Single-residue swaps in a nanobody against a plasmid stabilization protein

The most distinctive residue of this site was a phenylalanine, sitting in a strand among glutamates that lined the neighbouring helices. A binder here had to cover a greasy patch and satisfy a strongly acidic rim at the same time. The target was a plasmid stabilization protein from Pseudomonadota, possibly one domain of it. The binder was a nanobody, a single antibody domain that makes contact mostly through three loops, CDR1 to CDR3. All structures and all outcomes below were computed by a structure prediction model; no binding was measured.

Target sequence: MKLSYEFNPIAEIELEQAVEYYESLLPGKGQELLDVAEEAIDFICTHPEASECRRGNIRSKVLLPAHRWHYTIHYRIKGEMILILAFAHQKQQPYYWLSRQ

Starting nanobody: QVQLVESGGGLVQAGGTLKLSCAASGSISNLYSMAWYRQAPGKQRELVASIQSNGYEYYADSVKGRFTISKDNAENTLYLRMNSLKPEDTAVYYCKATERPNGKLRFYWGQGTQVTVSS

Here is the predicted structure of the unmutated complex.
């Protein structure tokens, strides 16, 4: 059974900006990132507890393949829904998104 | 499936005000968010402001306090009120809509409207 999901507003903006950044570098590259991100979100919603807890009830899913994409999706399970807290570039300060709800 | 048409751009002197409009049409019942982006010559397109269906608003630091995003749900029209305009605000302004049918994201872009702020 697949859970629904929602973005924290800042996480949605992070994804949108990443997509636009790559699209500006090479037409189609932003769409490729979006497809990979949606695949990861689908995995999260289908298998919400498969990813390891790193801090309390927050779980993390690295985008694949990791040598091409340097992003991690941080989320929590909220009842029967996934709340995506961050679409984080791996060079960002760890846990910069921690106050998001 | 979603069509976006921007209007309201033009030439204005520094310190002036403009109000941009973006009329949305087509199959718009599933829109998750709408946003304004801008692109100055030789620069990458950048997010200016965003509004989600739940009412959350986001503003880039460069426009915070000067610009106001709003949406008229009855008219399906997105607005950007731009006060205290600066020459640095000169750009083509684009309307963007995000739809999430069945959890899959789709982005729609308008063709843009030119804003020119003279010093």
């Amino acid at each position: 059974m697949k859970l629904s999901y929602e973005f924290n507003p800042i996480a949605e903006i992070e994804l949108e900006q990443a997509v636009e950044y790559y699209e500006s570098l090479l037409p189609g590259k932003g769409q490729e990132l979006l497809d990979v991100a949606e695949e990861a979100i689908d995995f999260i919603c289908t298998h919400p507890e498969a990813s390891e807890c790193r801090r309390g009830n927050i779980r993390s899913k690295v985008l694949l393949p990791a040598h091409r994409w340097h992003y991690t999706i941080h989320y929590r399970i909220k009842g029967e829904m996934i709340l995506i807290l961050a679409f984080a570039h791996q060079k960002q300060q760890p846990y910069y998104w921690l106050s998001r709800q | 499936q979603v069509q976006l048409v921007e209007s309201g751009g033009g030439l204005v002197q520094a310190g002036g005000t403009l109000k941009l409009s973006c009329a949305a049409s087509g199959s718009i019942s599933n829109l998750y968010s709408m946003a304004w982006y801008r692109q100055a010559p030789g620069k990458q397109r950048e997010l200016v402001a965003s509004i989600q269906s739940n009412g959350y608003e986001y503003y880039a630091d460069s426009v915070k306090g000067r610009f106001t995003i709003s949406k008229d749900n009855a008219e399906n029209t997105l607005y950007l009120r731009m006060n205290s305009l600066k020459p640095e605000d000169t750009a083509v302004y684009y309307c963007k809509a995000t739809e999430r049918p069945n959890g899959k994201l789709r982005f729609y872009w308008g063709q843009g409207t030119q804003v020119t702020v003279s010093s």

Residues were numbered straight along each chain, not by an antibody scheme. The phenylalanine was F7 of the target. In the starting model, nanobody residues Y32 and L105 packed on it, while R45 and K96 formed salt bridges with target residues E20 and E16. Each variant below carried one swap, made on the best design so far, and replaced that design only if it was predicted to be better.

1. The first variant carried R100→N in CDR3. The R100 side chain had H-bonded to the backbone of target residue Y5 and packed against Y5. In the R100→N variant, recognition of the target was predicted to be intact, about level with the starting design, which stayed in place. N100 still H-bonded to Y5. A shorter, uncharged side chain was probably enough because it remained polar.

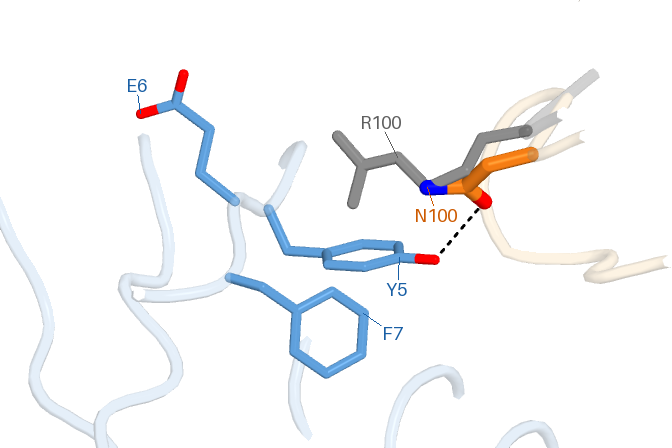
Close-up of R100→N with target residues Y5, E6 and F7; the old side chain is gray, the new one orange and the target's residues blue. Dashes in these pictures mark polar contacts in a single prediction; the text goes by what most predictions agree on, which may be fewer bonds.

2. S33→D was made in CDR1, where S33 had H-bonded to target residue E12. Predicted change in binding: a decrease, so the best design so far was kept. The model did not settle on a reliable position for D33. The likely problem was charge, since the swap set one acid near another.

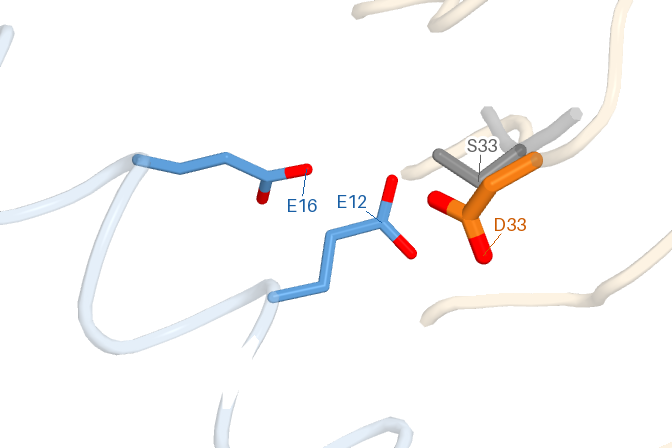
Close-up of S33→D with target residues E12 and E16.

3. F107→V was made in CDR3. F107 had packed on E16, V19 and L34 of the target. After the swap, the binder was expected to show a loss in affinity relative to the best design so far, and it was not carried forward. V107 could not be placed with confidence. Valine is greasy but much smaller than phenylalanine, so it probably covered less of this surface.

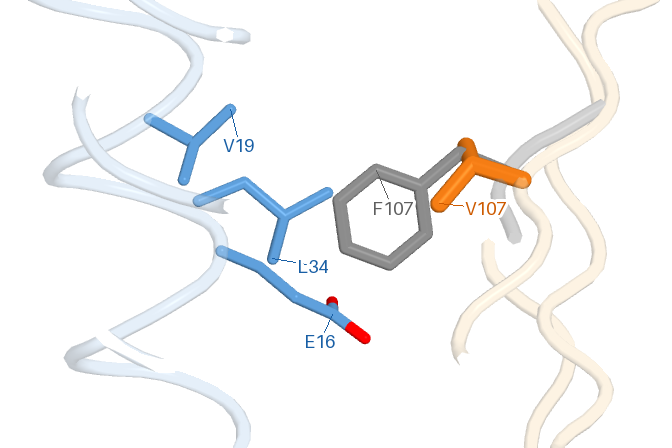
F107→V laid onto the earlier design's pose, with target residues E16, V19 and L34.

4. G103→K was also in CDR3. G103 had no side chain to offer; its backbone H-bonded to Y5 of the target. On this prediction, the swap would make binding weaker, and the best design so far stood. The model left the position of K103 uncertain. A long side chain probably fitted poorly where glycine had brought its backbone up to the target.

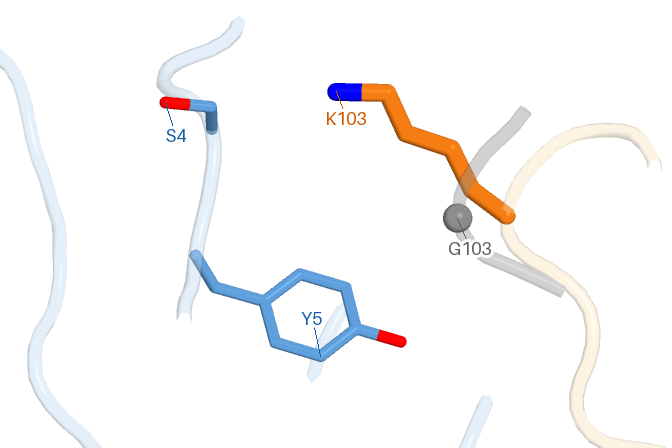
Close-up of G103→K with target residues S4 and Y5.

5. L105→V trimmed a CDR3 side chain that had packed on F7 and L34, while the backbone of L105 H-bonded to E38. Set against the best design so far, the variant's predicted binding was judged worse, and L105 was retained. No dependable contacts could be read for V105. Valine is one carbon shorter than leucine, and the lost reach may have mattered.

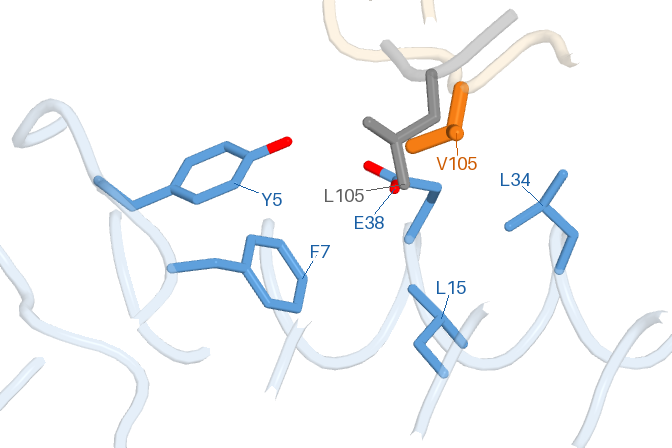
Close-up of L105→V with target residues Y5, F7, L15, L34 and E38.

6. G103→F tested an aromatic residue at the glycine whose backbone H-bonded to Y5. In this variant, recognition of the target was predicted to be poorer, and G103 stayed. F103 had no trustworthy placement. As the swap was uncharged, a likely common difficulty with lysine was bulk at a position that had none.

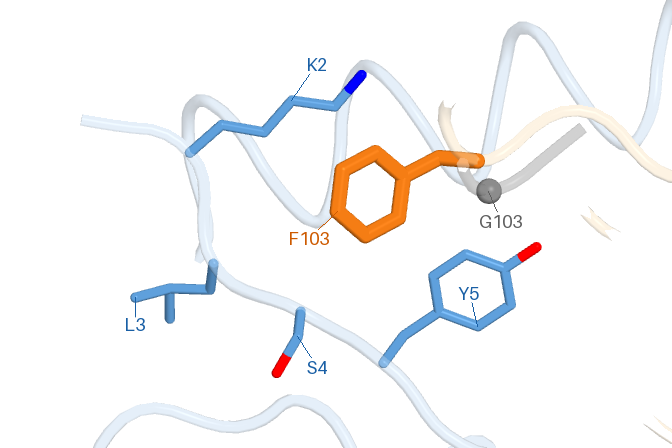
Close-up of G103→F with target residues K2, L3, S4 and Y5.

7. Y58→N was made in CDR2, where the ring of Y58 had packed on target residue I13. Predicted change in binding: a decrease, leaving the best design so far as it was. The pose of N58 was not reliable. Asparagine is small and polar, probably a poor substitute for an aromatic ring against isoleucine.

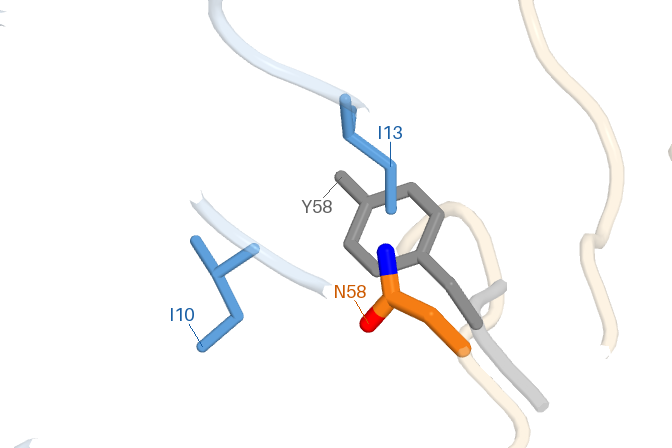
Close-up of Y58→N with target residues I10 and I13.

8. R100→P returned to the CDR3 arginine that had H-bonded to the backbone of Y5 and packed on Y5. After the swap, the binder was expected to show a loss in affinity relative to the best design so far, which was kept. P100 was not confidently positioned. Proline's side chain cannot H-bond, whereas asparagine's can, which may be why the two swaps fared differently.

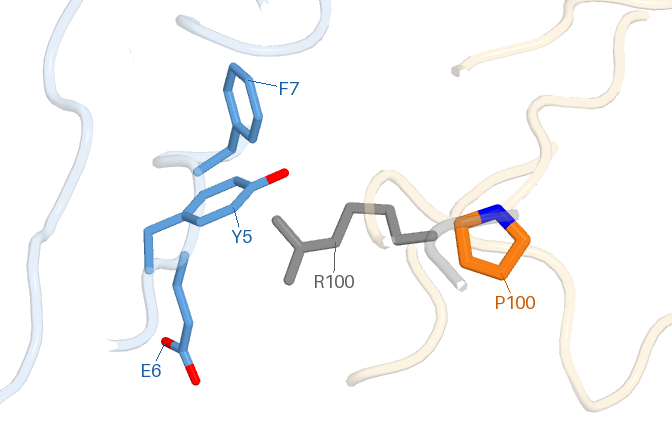
Close-up of R100→P with target residues Y5, E6 and F7.

9. F107→H kept an aromatic ring in place of the phenylalanine that had packed on E16, V19 and L34. On this prediction, the swap would make binding weaker, and F107 was retained. The model gave H107 no firm position. Histidine is smaller and more polar than phenylalanine, so a ring alone was probably not sufficient beside V19 and L34.

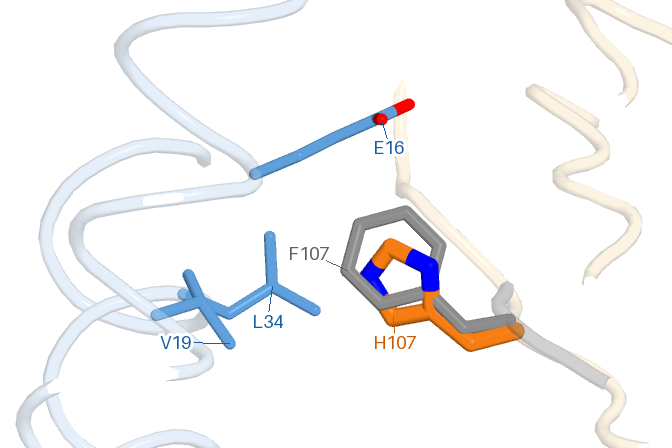
F107→H laid onto the earlier design's pose, with target residues E16, V19 and L34.

10. Q52→K was made in CDR2. Q52 had packed on target residue P9 and H-bonded to E12. Set against the best design so far, the variant's predicted binding was judged worse, and it went no further. The contacts of K52 were unresolved. A positive charge near E12 might have been expected to help, and the contacts do not explain why it did not.

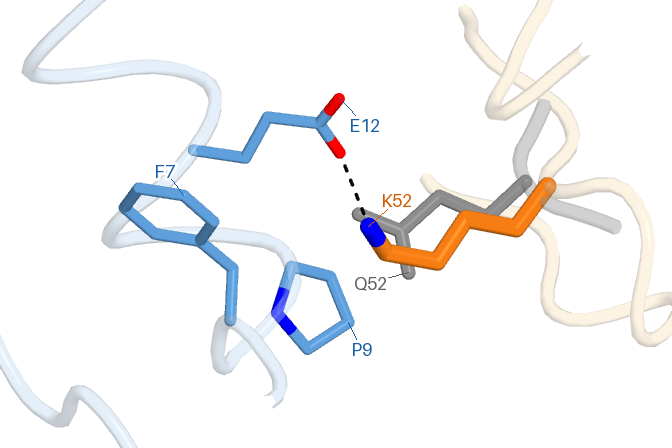
Close-up of Q52→K with target residues F7, P9 and E12.

11. S33→R placed a long, positive side chain in CDR1 where S33 had H-bonded to E12. In this variant, recognition of the target was predicted to be intact, about equal to the best design so far, which was left unchanged. R33 packed on E12 and formed a salt bridge with it. The new charge pairing probably made up for the lost H-bond without adding to it overall.

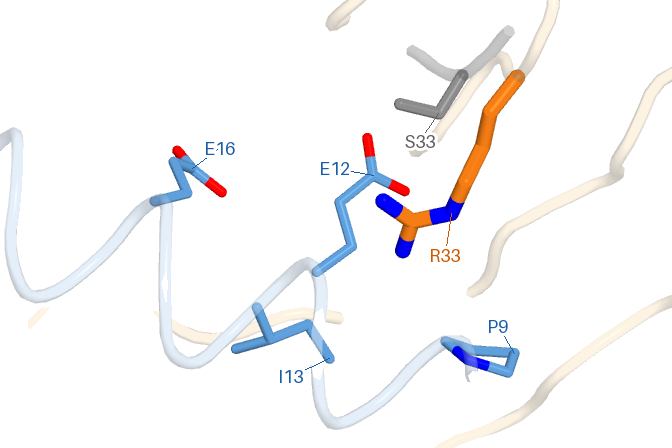
Close-up of S33→R with target residues P9, E12, I13 and E16.

12. Y58→S removed the CDR2 ring that had packed on I13. Predicted change in binding: a decrease, and Y58 stayed. S58 had no clear placement in the model. Like asparagine, serine is small and polar, and probably left I13 poorly covered.

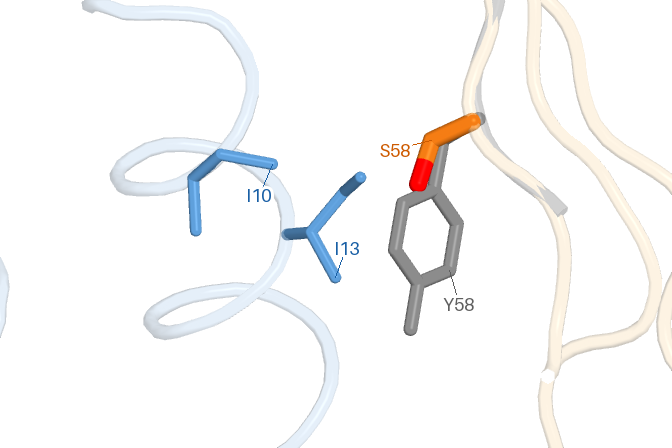
Y58→S laid onto the earlier design's pose, with target residues I10 and I13.

13. S33→L exchanged the CDR1 serine, with its H-bond to E12, for a greasy side chain. After the swap, the binder was expected to show a loss in affinity relative to the best design so far, which was kept. L33 was not placed reliably. Leucine can neither H-bond to nor pair with a glutamate, the likely reason it did less well than arginine.

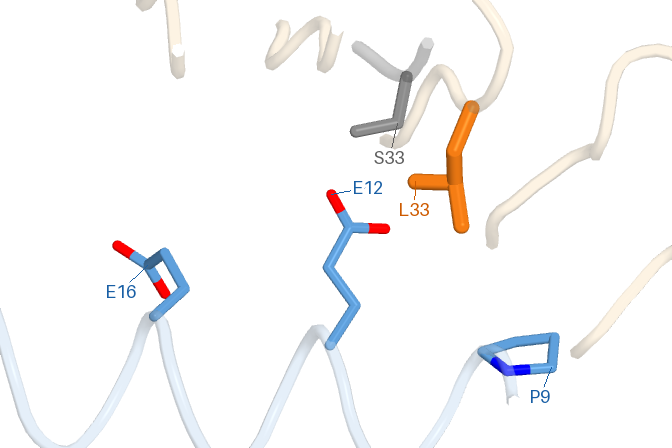
Close-up of S33→L with target residues P9, E12 and E16.

14. L105→I exchanged one greasy CDR3 side chain for another of the same size. L105 had packed on F7 and L34, with its backbone H-bonded to E38. On this prediction, the swap would make binding much stronger, and the variant became the best design so far. I105 kept those contacts and also packed on E38; elsewhere, Y37 now packed on E20 and L47 on Q17. Isoleucine's different shape may have suited the patch, but these modest gains do not fully explain so large an effect.

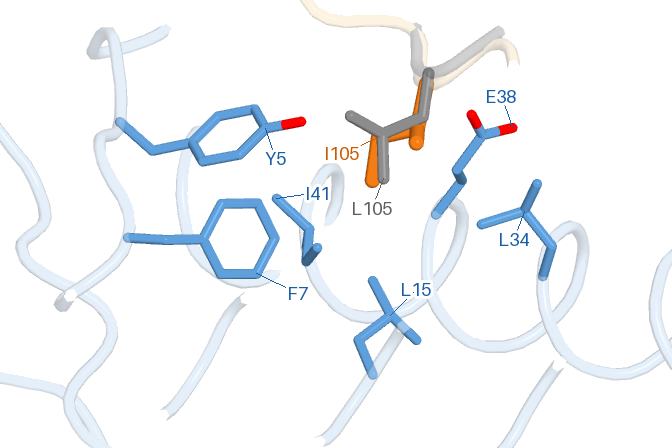
Close-up of L105→I with target residues Y5, F7, L15, L34, E38 and I41.

15. F107→S, made on the design carrying I105, replaced the phenylalanine that packed on E16, V19 and L34. Set against the best design so far, the variant's predicted binding was judged far worse, and F107 was kept. The model could not fix S107 in place. Serine is tiny and polar, so most of the greasy cover was probably lost.

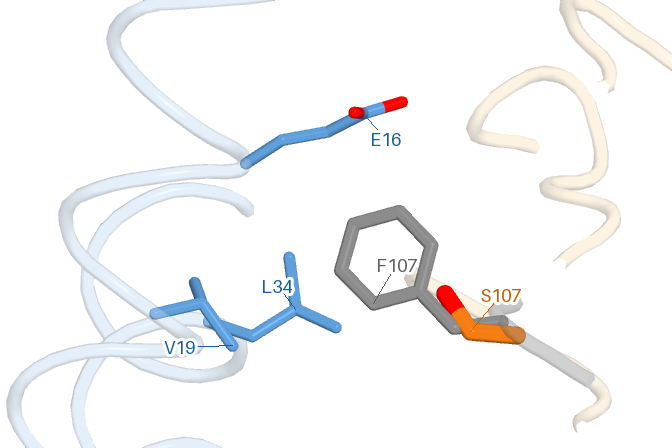
F107→S laid onto the earlier design's pose, with target residues E16, V19 and L34.

16. I105→F put an aromatic ring where I105 had packed on F7, L34 and E38, its backbone H-bonded to E38. In this variant, recognition of the target was predicted to be better, and it became the best design so far. F105 packed on F7, E12, L15 and L34 and kept the backbone H-bond, while K104 now packed on E38. In exchange, S33 lost its H-bond to E12, R100 its salt bridge with E6, and F107 its packing on V19. The larger greasy surface probably outweighed these losses.

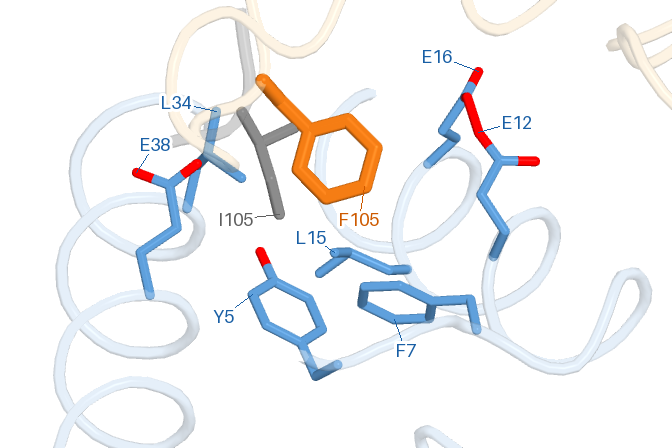
Close-up of I105→F with target residues F7, E12, L15, E16, L34, E38 and Y5.

17. Y32→N was made in CDR1. In the design carrying F105, Y32 packed on E12. Predicted change in binding: an increase, so this variant became the best design so far. N32 hardly met E12 at all. Around it, S33 regained its H-bond to E12, Y56 packed on I10 and T98 packed on E16, although Q52 lost its H-bonds to E12 and the P9 backbone, and R100 lost one to Y5. The smaller side chain may have let its neighbours settle better, though the mixed contacts do not prove it.

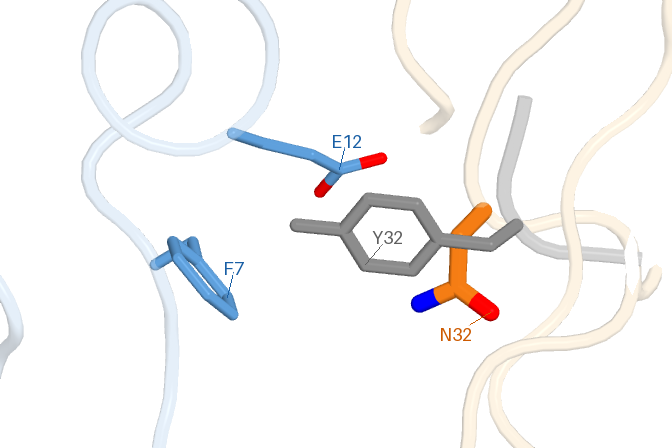
Close-up of Y32→N with target residues F7 and E12.

18. N32→M replaced that asparagine, which made almost no contact, with a longer, greasy side chain. After the swap, the binder was expected to show a loss in affinity relative to the best design so far, and N32 was retained. M32 packed on both F7 and E12, and R100 H-bonded to Y5, including its backbone. However, R100 gave up its packing on F7 and its salt bridge with E12. Methionine's bulk probably displaced the arginine, a poor trade.

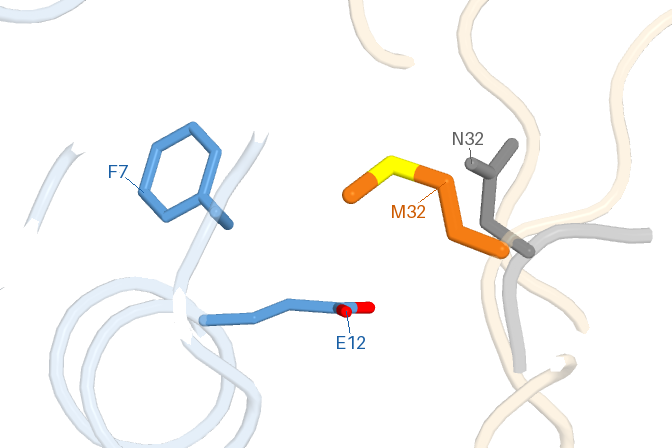
Close-up of N32→M with target residues F7 and E12.

The best design overall was therefore the Y32→N variant, which differed from the starting nanobody at two positions, N32 and F105. It was predicted to bind far better than the start.

Final nanobody: QVQLVESGGGLVQAGGTLKLSCAASGSISNLNSMAWYRQAPGKQRELVASIQSNGYEYYADSVKGRFTISKDNAENTLYLRMNSLKPEDTAVYYCKATERPNGKFRFYWGQGTQVTVSS

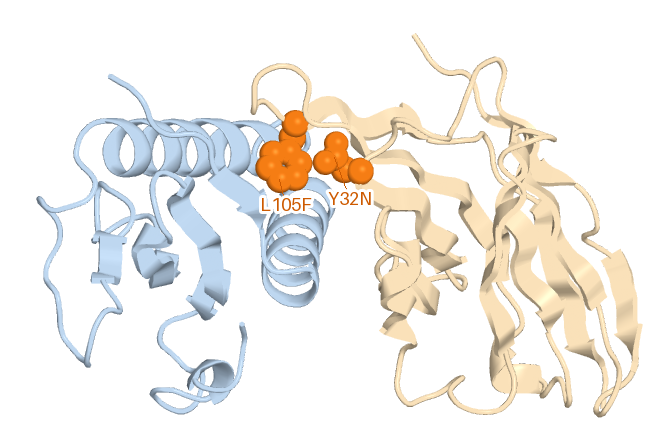
The whole final complex, with the target pale blue, the binder pale orange, and the side chains that differ from the start, N32 and F105, as orange spheres.

What this target wanted from a binder, on these predictions, was a greasy centre with polar or positive surroundings. The predictions favored a large, greasy side chain at position 105, over F7, L15 and L34: phenylalanine ranked above isoleucine, isoleucine far above leucine, and valine below leucine. Position 107, facing E16 and L34, favored phenylalanine itself; valine, histidine and serine all fell short. Position 58 favored tyrosine against I13, and small polar residues there were best avoided.

Beside E12, position 33 favored a side chain that could H-bond or carry positive charge. Serine and arginine were about equal, while aspartate and leucine were worse. Position 100 tolerated asparagine in the starting design but not proline; in the final model, R100 formed salt bridges with E6 and E12 and packed on F7. Position 103 favored glycine, whose backbone H-bonded to Y5, over either bulky replacement. Position 52 favored glutamine over lysine, a warning that adding positive charge near a glutamate is not always a gain.

Position 32 favored a small polar residue over more contact: asparagine touched little, yet ranked above both tyrosine and methionine. That preference was seen only with F105 already present, so it may not hold without it. R45 and K96, paired with E20 and E16 in the final model, were never varied; keeping them is sensible on grounds of charge, but their importance remains untested.